Mutating an antibody Fv against the cell division protein BolA

The antibody covered a patch of BolA, from Gammaproteobacteria, made up of a short loop, the lysine-rich helix that follows it, and a neighbouring strand that leads into another short helix. This surface offered positive and negative charges, polar groups for hydrogen bonding, and aliphatic and aromatic side chains to pack against. All structures and binding effects described here were computed, and none was measured.

Target sequence: MESDKIKEMLASALGDCDIEVDITGNKLVLRLVSDIFEGLSQVKRQKKVYAILNDMVTSGEVHAVTMYTSTPREIGR

Starting antibody: VH: QVQLVQSGSELKKPGASVKVSCKASGYTFTDHDINWVRQAPGQGLEWMGWINTIYGTPTYAQGFTGRFVFSLDTSVSTAYLQISSLKAEDTAVYYCARIAGYDPRRGIFIDGLDVWGQGTTVTVSS VL: DIQMTQSPSTLSASVGDRVTITCRASQSVYDDLAWYQQKPGKAPKLLIYKASSLQSGVPSRFSGSGSGTEFTLTISSLQPDDFATYYCQQDETPPYTFGQGTKLEIK

Modelled complex:
Amino acid sequence: MESDKIKEMLASALGDCDIEVDITGNKLVLRLVSDIFEGLSQVKRQKKVYAILNDMVTSGEVHAVTMYTSTPREIGR
Amino acid sequence: QVQLVQSGSELKKPGASVKVSCKASGYTFTDHDINWVRQAPGQGLEWMGWINTIYGTPTYAQGFTGRFVFSLDTSVSTAYLQISSLKAEDTAVYYCARIAGYDPRRGIFIDGLDVWGQGTTVTVSS
Amino acid sequence: DIQMTQSPSTLSASVGDRVTITCRASQSVYDDLAWYQQKPGKAPKLLIYKASSLQSGVPSRFSGSGSGTEFTLTISSLQPDDFATYYCQQDETPPYTFGQGTKLEIK
């Protein structure tokens, strides 16, 4: 499981998005900042990201995903 | 045990303000958005909006963009609904409810409102 | 705003009956539809999420079906505890509107 590969996958699917990836073993922490999250509940944001990662989760490559999804405005940009 | 406990019923005069509290326990408060739902006497459920519990960002239904304010105090796992300039038509039961969200144990996303407060009756009469 | 219309508004039935309640959306909500039960003086209780998924602790006599604009809640064999008001809610696009409710009464 490689950080750059995960970033590339997310960037390809989400478009204009600031992406930070932290990997510890098979656990994944994501920090995503994008206008694409505007108007979405926490669960809608999570579903959108998880759909991109689904193959990795079902294969067992990723056992746990923690994600922080925000708009630029929500974090003061 | 997962629960939302709301503040007690309020009797108010027109023009006053009220602040309803909704205290969460038994779960991580910031993992679940808090929704507010109104039910006037003898009427159905009306979605008022939600607040993002991580960033405190409220979203209001169109009819609730004025006198209604959602807020949080995450240090005590509590959401608030404040209604200013109360009118007789604000007489209702106000519920808080959480979106279930992602369940990592089952690997599923639950969009429904799985936990509800007991409701707070606000009565506005002259 | 997406309007949610339930039918019927009131339904009279007997214990043991199979009952069906319909919910129609003014535009597609895909499968982002939940069903709630509410008894007098009580908060609503989630029954069905994602159109057809049964919430934990809800009896298997409850089921949901549909997608897009038309949804149904079915109780296969009505029990005394099931006399209540039922609401659908779409959670696809804010505002997350509820249907007007269906009151299920004893015949």

Antibody residues are labelled HC (heavy chain) or LC (light chain) and numbered sequentially along each chain, rather than by an antibody numbering scheme. Unlabelled residues belong to BolA. In each round, a script mutated the best design so far, called the reference, and the variant was compared with it.

Round 1. HC Asp31 to Asn, in CDR-H1, was predicted to be neutral. Both side chains only grazed Gln42. Replacing a carboxylate with an amide removes a charge while preserving shape, and this peripheral position apparently had little use for the charge. The starting design remained the reference.

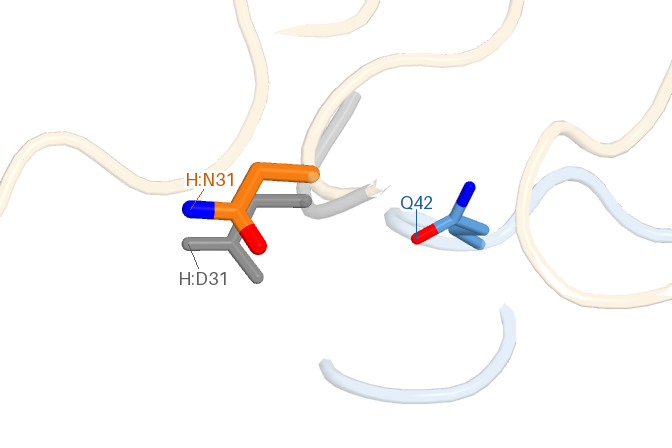
HC Asp31 to Asn beside Gln42, with the old side chain in gray, the new one in orange and the target's residues in blue. Each close-up shows one of several predicted models, with close polar atoms joined by dashes; the text follows the consensus of the predictions, so the two can differ.

Round 2. HC Asp33 to Gly, HC Tyr55 to Ile and HC Phe109 to Ile, one in each heavy-chain CDR, were together predicted to destabilize the complex severely. In the reference, HC Asp33 hydrogen-bonded to Gln42, including its backbone. HC Tyr55 lay against Thr69, Ser70 and Glu74, and HC Phe109 against Val43, Gln46, Lys47 and Tyr50. The variant gave up a carboxylate and both rings and could not be placed reliably on BolA. The loss could not be assigned to any one mutation, and all were discarded.

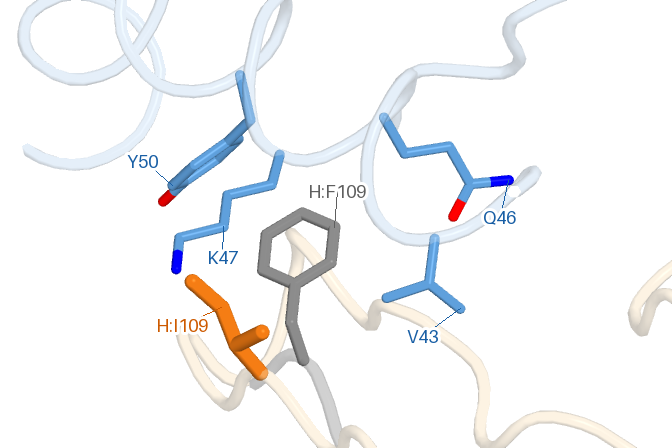
HC Phe109 to Ile, shown with Val43, Gln46, Lys47 and Tyr50.

Round 3. With HC Asp111 to Asn, in CDR-H3, predicted affinity decreased. The aspartate had formed a salt bridge with Lys47, which a neutral amide cannot do. The variant's binding geometry was uncertain, but the result suggested that negative charge mattered beside this basic helix. The same exchange had cost nothing in round 1, where the aspartate had no salt bridge to lose. HC Asp111 was kept.

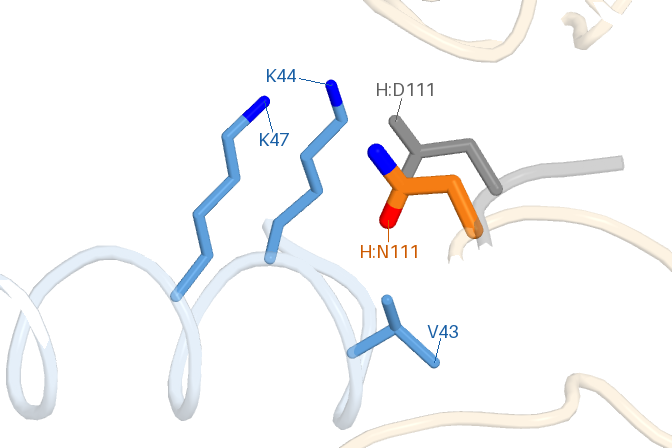
HC Asp111 to Asn near Val43, Lys44 and Lys47.

Round 4. HC Phe109 to Asp, in CDR-H3, ranked far lower. The phenyl ring had covered Val43, Gln46, Lys47 and Tyr50, and no dependable model of the complex emerged without it. An acid might seem suited to a site next to a lysine, but much of a lysine side chain is hydrocarbon. Aspartate probably covered too little of this surface and was costly to strip of water. The mutation was rejected.

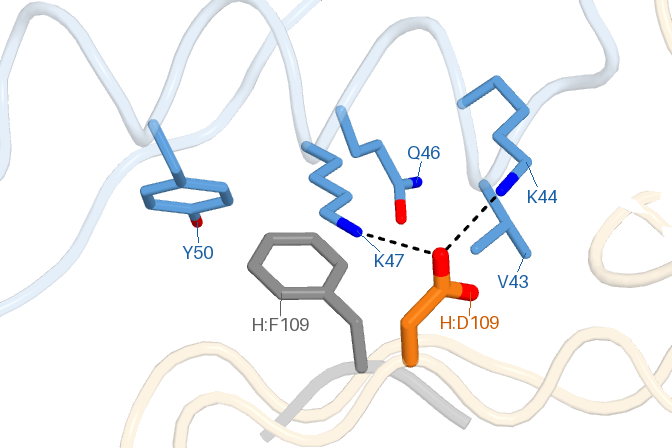
HC Phe109 to Asp among Val43, Lys44, Gln46, Lys47 and Tyr50.

Round 5. Combining HC Asp31 to Asn with LC Tyr30 to Ser in CDR-L1 and LC Glu92 to Asp in CDR-L3 left predicted affinity essentially unchanged. HC position 31 still brushed Gln42, LC position 92 still brushed Lys44, and neither residue at LC position 30 made a lasting contact. Even the loss of an aromatic ring was tolerated, presumably because it lay outside the interface. The reference stayed as it was.

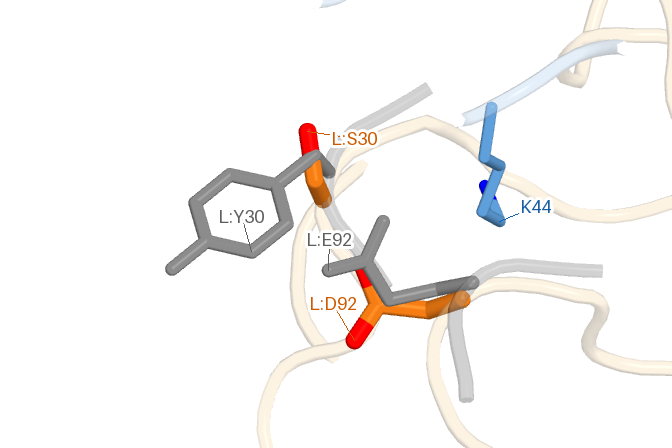
LC Glu92 to Asp and LC Tyr30 to Ser, shown with Lys44.

Round 6. LC Asp32 to Glu, in CDR-L1, ranked level with the reference. Either acid formed salt bridges with Lys44 and Lys47. Lysines are long and flexible, which may have let them accommodate the extra methylene without gaining anything from it. The mutation was not carried forward.

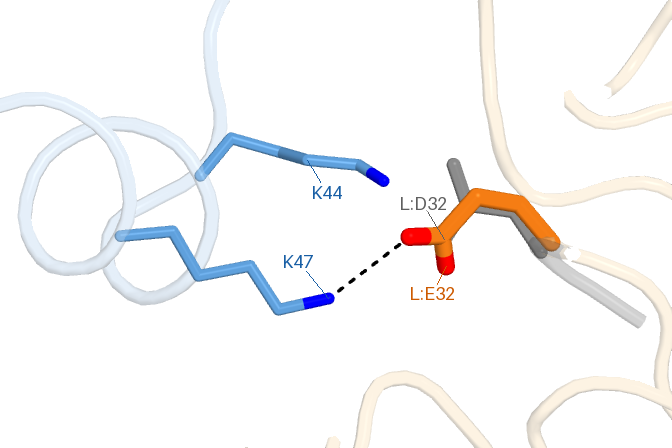
LC Asp32 to Glu opposite Lys44 and Lys47.

Round 7. The modelled interface improved with HC Ile54 to Arg, in CDR-H2. Isoleucine had rested on Gln42, whereas arginine reached Tyr68 on the target's strand, and nearby HC Asn52 now packed against Gln42. The binder thus gained a partner without leaving the glutamine uncovered. Arginine's long chain and flat, charged tip suit an aromatic neighbour, which may explain the gain. This variant became the reference.

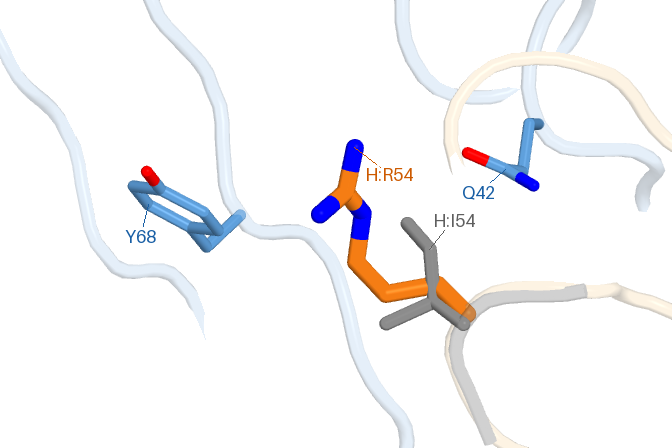
HC Ile54 to Arg, shown with Gln42 and Tyr68.

Round 8. HC Phe109 to Asp, now made alongside HC Arg54, was predicted to be strongly deleterious. As in round 4, removing the ring that lay across Val43, Gln46, Lys47 and Tyr50 left no trustworthy binding geometry. The new contact in CDR-H2 evidently could not make up for it, and the phenylalanine stayed.

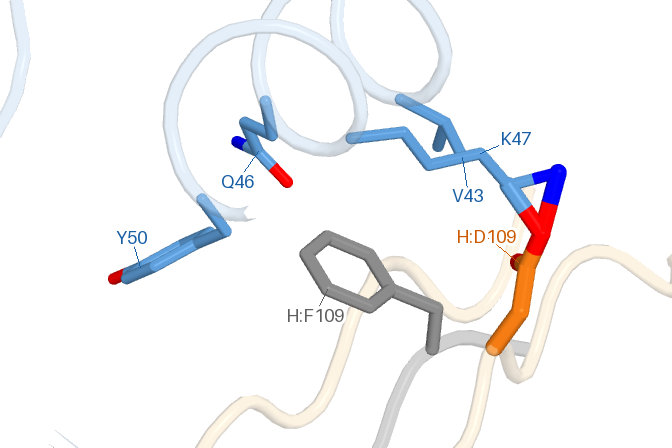
HC Phe109 to Asp facing Val43, Gln46, Lys47 and Tyr50.

Round 9. HC Asn52 to Ser, in CDR-H2, was predicted to destabilize the complex. The shorter serine hardly reached Gln42, and the hydrogen bonds to that glutamine from HC Thr53 and the backbone of HC Thr30 disappeared. HC Tyr102 picked up packing against Val65 and Met67, but this did not offset the loss. The asparagine, which was retained, seemed to hold Gln42 where its other partners could reach it.

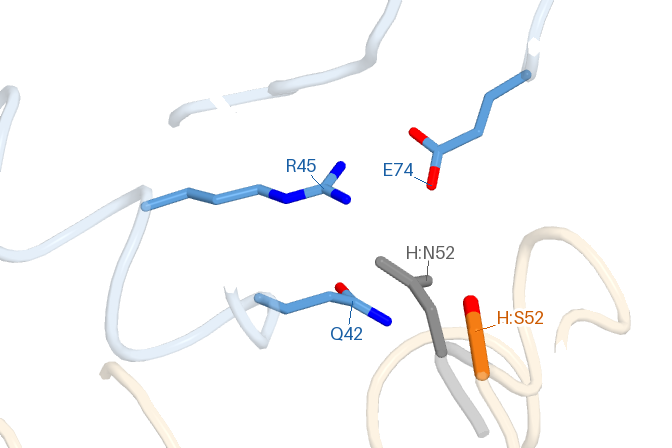
HC Asn52 to Ser, shown with Gln42, Arg45 and Glu74.

Round 10. Predicted affinity fell sharply for HC Tyr55 to Leu, in CDR-H2. The tyrosine had spread over Thr69, Ser70, Glu74 and Ile75, while the leucine variant could not be positioned with confidence. Leucine is hydrophobic but lacks both the flat ring and the hydroxyl, so it was probably a poor match for this partly polar surface. It was not adopted.

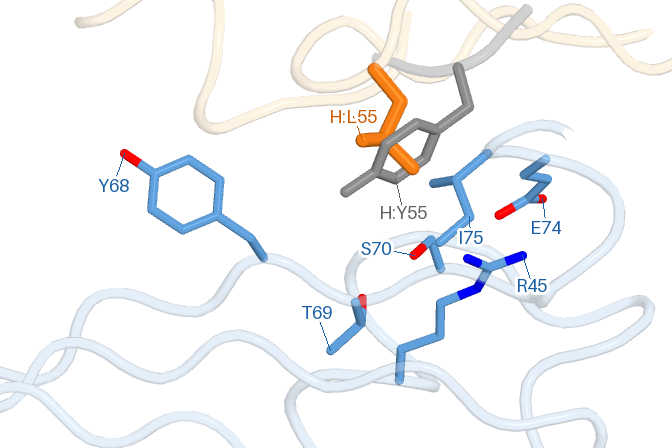
HC Tyr55 to Leu near Arg45, Tyr68, Thr69, Ser70, Glu74 and Ile75.

Round 11. HC Asp33 to Asn, in CDR-H1, ranked far below the reference. The aspartate had packed against Gln42 and hydrogen-bonded to it, backbone included; the variant's contacts were too uncertain to interpret. Asparagine is almost the same size, but replaces an accepting oxygen with a donating NH2 group and removes the charge. Either difference could have upset the bonding to Gln42, and the aspartate was kept.

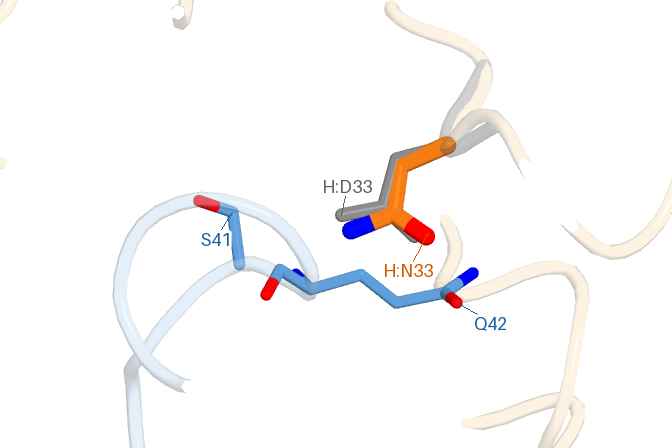
HC Asp33 to Asn beside Ser41 and Gln42, with the variant laid onto the earlier design's pose.

Round 12. LC Glu92 to Trp, in CDR-L3, was predicted to be beneficial. Tryptophan, like glutamate, only skimmed Lys44, so its own contacts did not explain the gain. The visible change was in CDR-H3, where HC Tyr102 hydrogen-bonded to the backbone of Val65 and packed against Met67. The bulky ring may have acted indirectly by shifting how the loops sat. This variant became the reference.

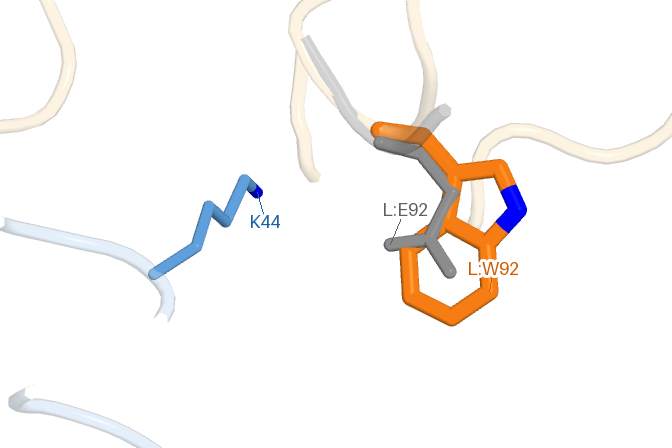
LC Glu92 to Trp next to Lys44.

Round 13. After HC Pro104 to Ala, in CDR-H3, the modelled interface deteriorated. Proline had made glancing contact with His63, Ala64 and Val65, whereas alanine touched nothing consistently. HC Tyr102 also lost its contacts with Val65 and Met67. Because proline restricts the backbone, it may have mattered more for shaping the loop than for touching the target. It was retained.

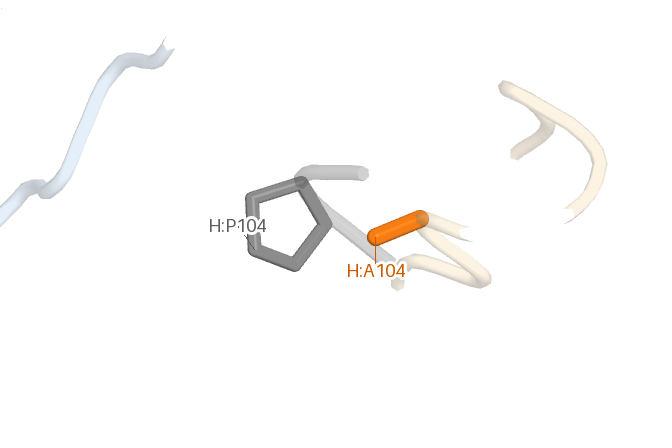
HC Pro104 to Ala, with the old binder laid onto the new pose and no target residue close enough to be drawn.

Round 14. A variant carrying HC Arg54 to Ile, HC Tyr55 to Phe and LC Trp92 to Glu ranked much lower. HC position 54 moved from Tyr68 back to Gln42, LC position 92 stayed marginal to Lys44, and HC Tyr102 let go of Val65 and Met67. Phenylalanine packed against Ser70, Glu74 and Ile75, just as tyrosine did in this reference. Since the variant also undid both earlier gains, the cost of removing the hydroxyl could not be separated out. It was discarded.

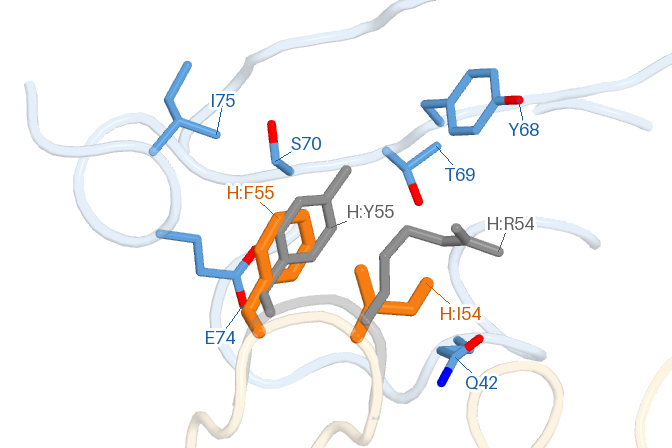
HC Tyr55 to Phe and HC Arg54 to Ile, shown with Gln42, Tyr68, Thr69, Ser70, Glu74 and Ile75.

Round 15. HC Asp31 to Asn, HC Gly112 to Ser in CDR-H3, and LC Trp92 to Glu were together predicted to stabilize the complex greatly. None of these positions made more than a fleeting contact, before or after. Instead, HC Asp111 gave up its salt bridge with Lys47, hydrogen-bonded to Ser41 and packed against Val43. HC Tyr55 regained Thr69, while HC Tyr102 lost Val65 and Met67, showing that those contacts were dispensable here. Serine allows fewer backbone conformations than glycine and may have repositioned the adjacent HC Asp111, but it was never tested alone. All three mutations entered the new reference.

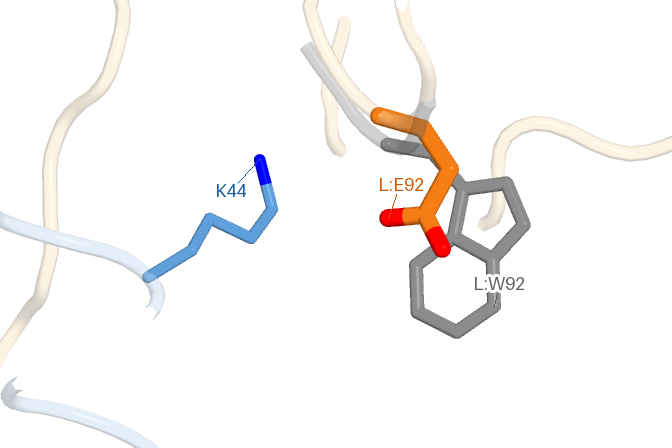
LC Trp92 to Glu beside Lys44.

Round 16. On this background, HC Asp33 to Asn brought a steep decrease in predicted affinity. The aspartate had kept its hydrogen bonds to Gln42, and the amide variant again had no reliable placement. Together with round 11, this suggested that the site needed the carboxylate itself, even after improvements elsewhere. The reference was unchanged.

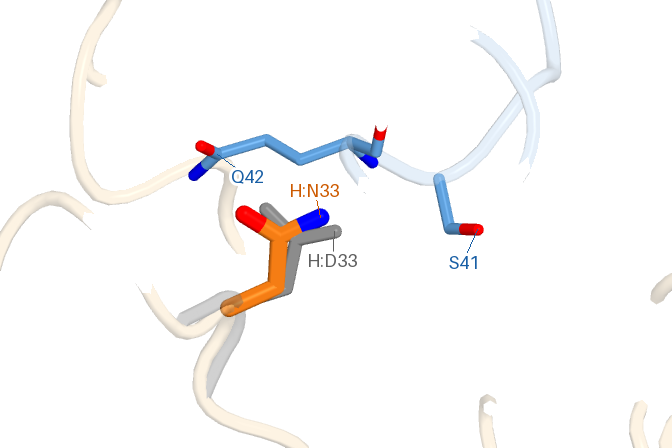
HC Asp33 to Asn near Ser41 and Gln42, with the variant superposed on the earlier design's pose.

Round 17. HC Arg54 to Phe, HC Tyr55 to Gln and HC Thr57 to Asn, all in CDR-H2, were jointly predicted to be highly deleterious. Phenylalanine still packed against Tyr68, and asparagine preserved threonine's hydrogen bond and packing with Glu74. Glutamine, however, exchanged the tyrosine's broad coverage of Thr69, Ser70, Glu74 and Ile75 for a hydrogen bond to Ser70. That lost packing was the likeliest cause, in line with round 10, though the other mutations may have contributed. None was kept.

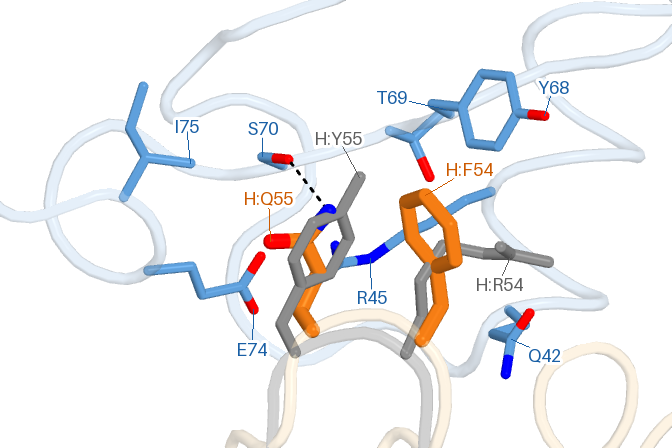
HC Tyr55 to Gln and HC Arg54 to Phe, shown with Gln42, Arg45, Tyr68, Thr69, Ser70, Glu74 and Ile75.

The best design overall came from round 15. It ranked far higher than the starting antibody, and its interface was modelled with confidence. It carried HC Asp31 to Asn, HC Ile54 to Arg and HC Gly112 to Ser, with LC position 92 back at its original glutamate.

Final antibody: VH: QVQLVQSGSELKKPGASVKVSCKASGYTFTNHDINWVRQAPGQGLEWMGWINTRYGTPTYAQGFTGRFVFSLDTSVSTAYLQISSLKAEDTAVYYCARIAGYDPRRGIFIDSLDVWGQGTTVTVSS VL: DIQMTQSPSTLSASVGDRVTITCRASQSVYDDLAWYQQKPGKAPKLLIYKASSLQSGVPSRFSGSGSGTEFTLTISSLQPDDFATYYCQQDETPPYTFGQGTKLEIK

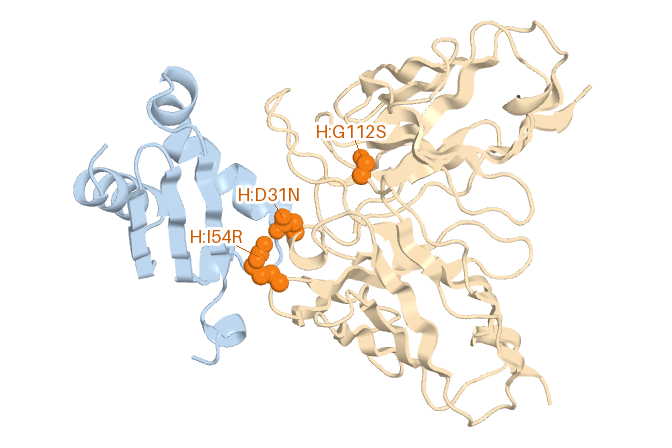
The whole final complex, with BolA in pale blue, the antibody in pale orange and the side chains that differ from the start as orange spheres.

Against this face of BolA, the predictions favor a close-fitting polar site around Gln42, built from HC Asp33, HC Asn52, HC Thr53 and the backbone of HC Thr30. They also favor broad aromatic side chains, with HC Phe109 across Val43, Gln46, Lys47 and Tyr50, and HC Tyr55 over Thr69, Ser70, Glu74 and Ile75. Arginine was preferred to isoleucine at HC position 54, where it reached Tyr68. The basic helix suited an acid at HC position 111, which in the final model formed a salt bridge with Lys44 and a hydrogen bond to Ser41. LC Tyr96 and the backbone of LC Asp91 also hydrogen-bonded to Lys44.

The predictions argue against neutralizing HC Asp33 or HC Asp111, shortening HC Asn52, or replacing the rings at HC positions 55 and 109 with smaller, nonaromatic side chains. Peripheral sites such as HC position 31 and LC position 30 tolerated the changes tried. Yet a lack of direct contact did not make a position irrelevant: the better-ranked designs had proline at HC position 104 and, on less direct evidence, serine at HC position 112, both of which may help CDR-H3 present its side chains to the target.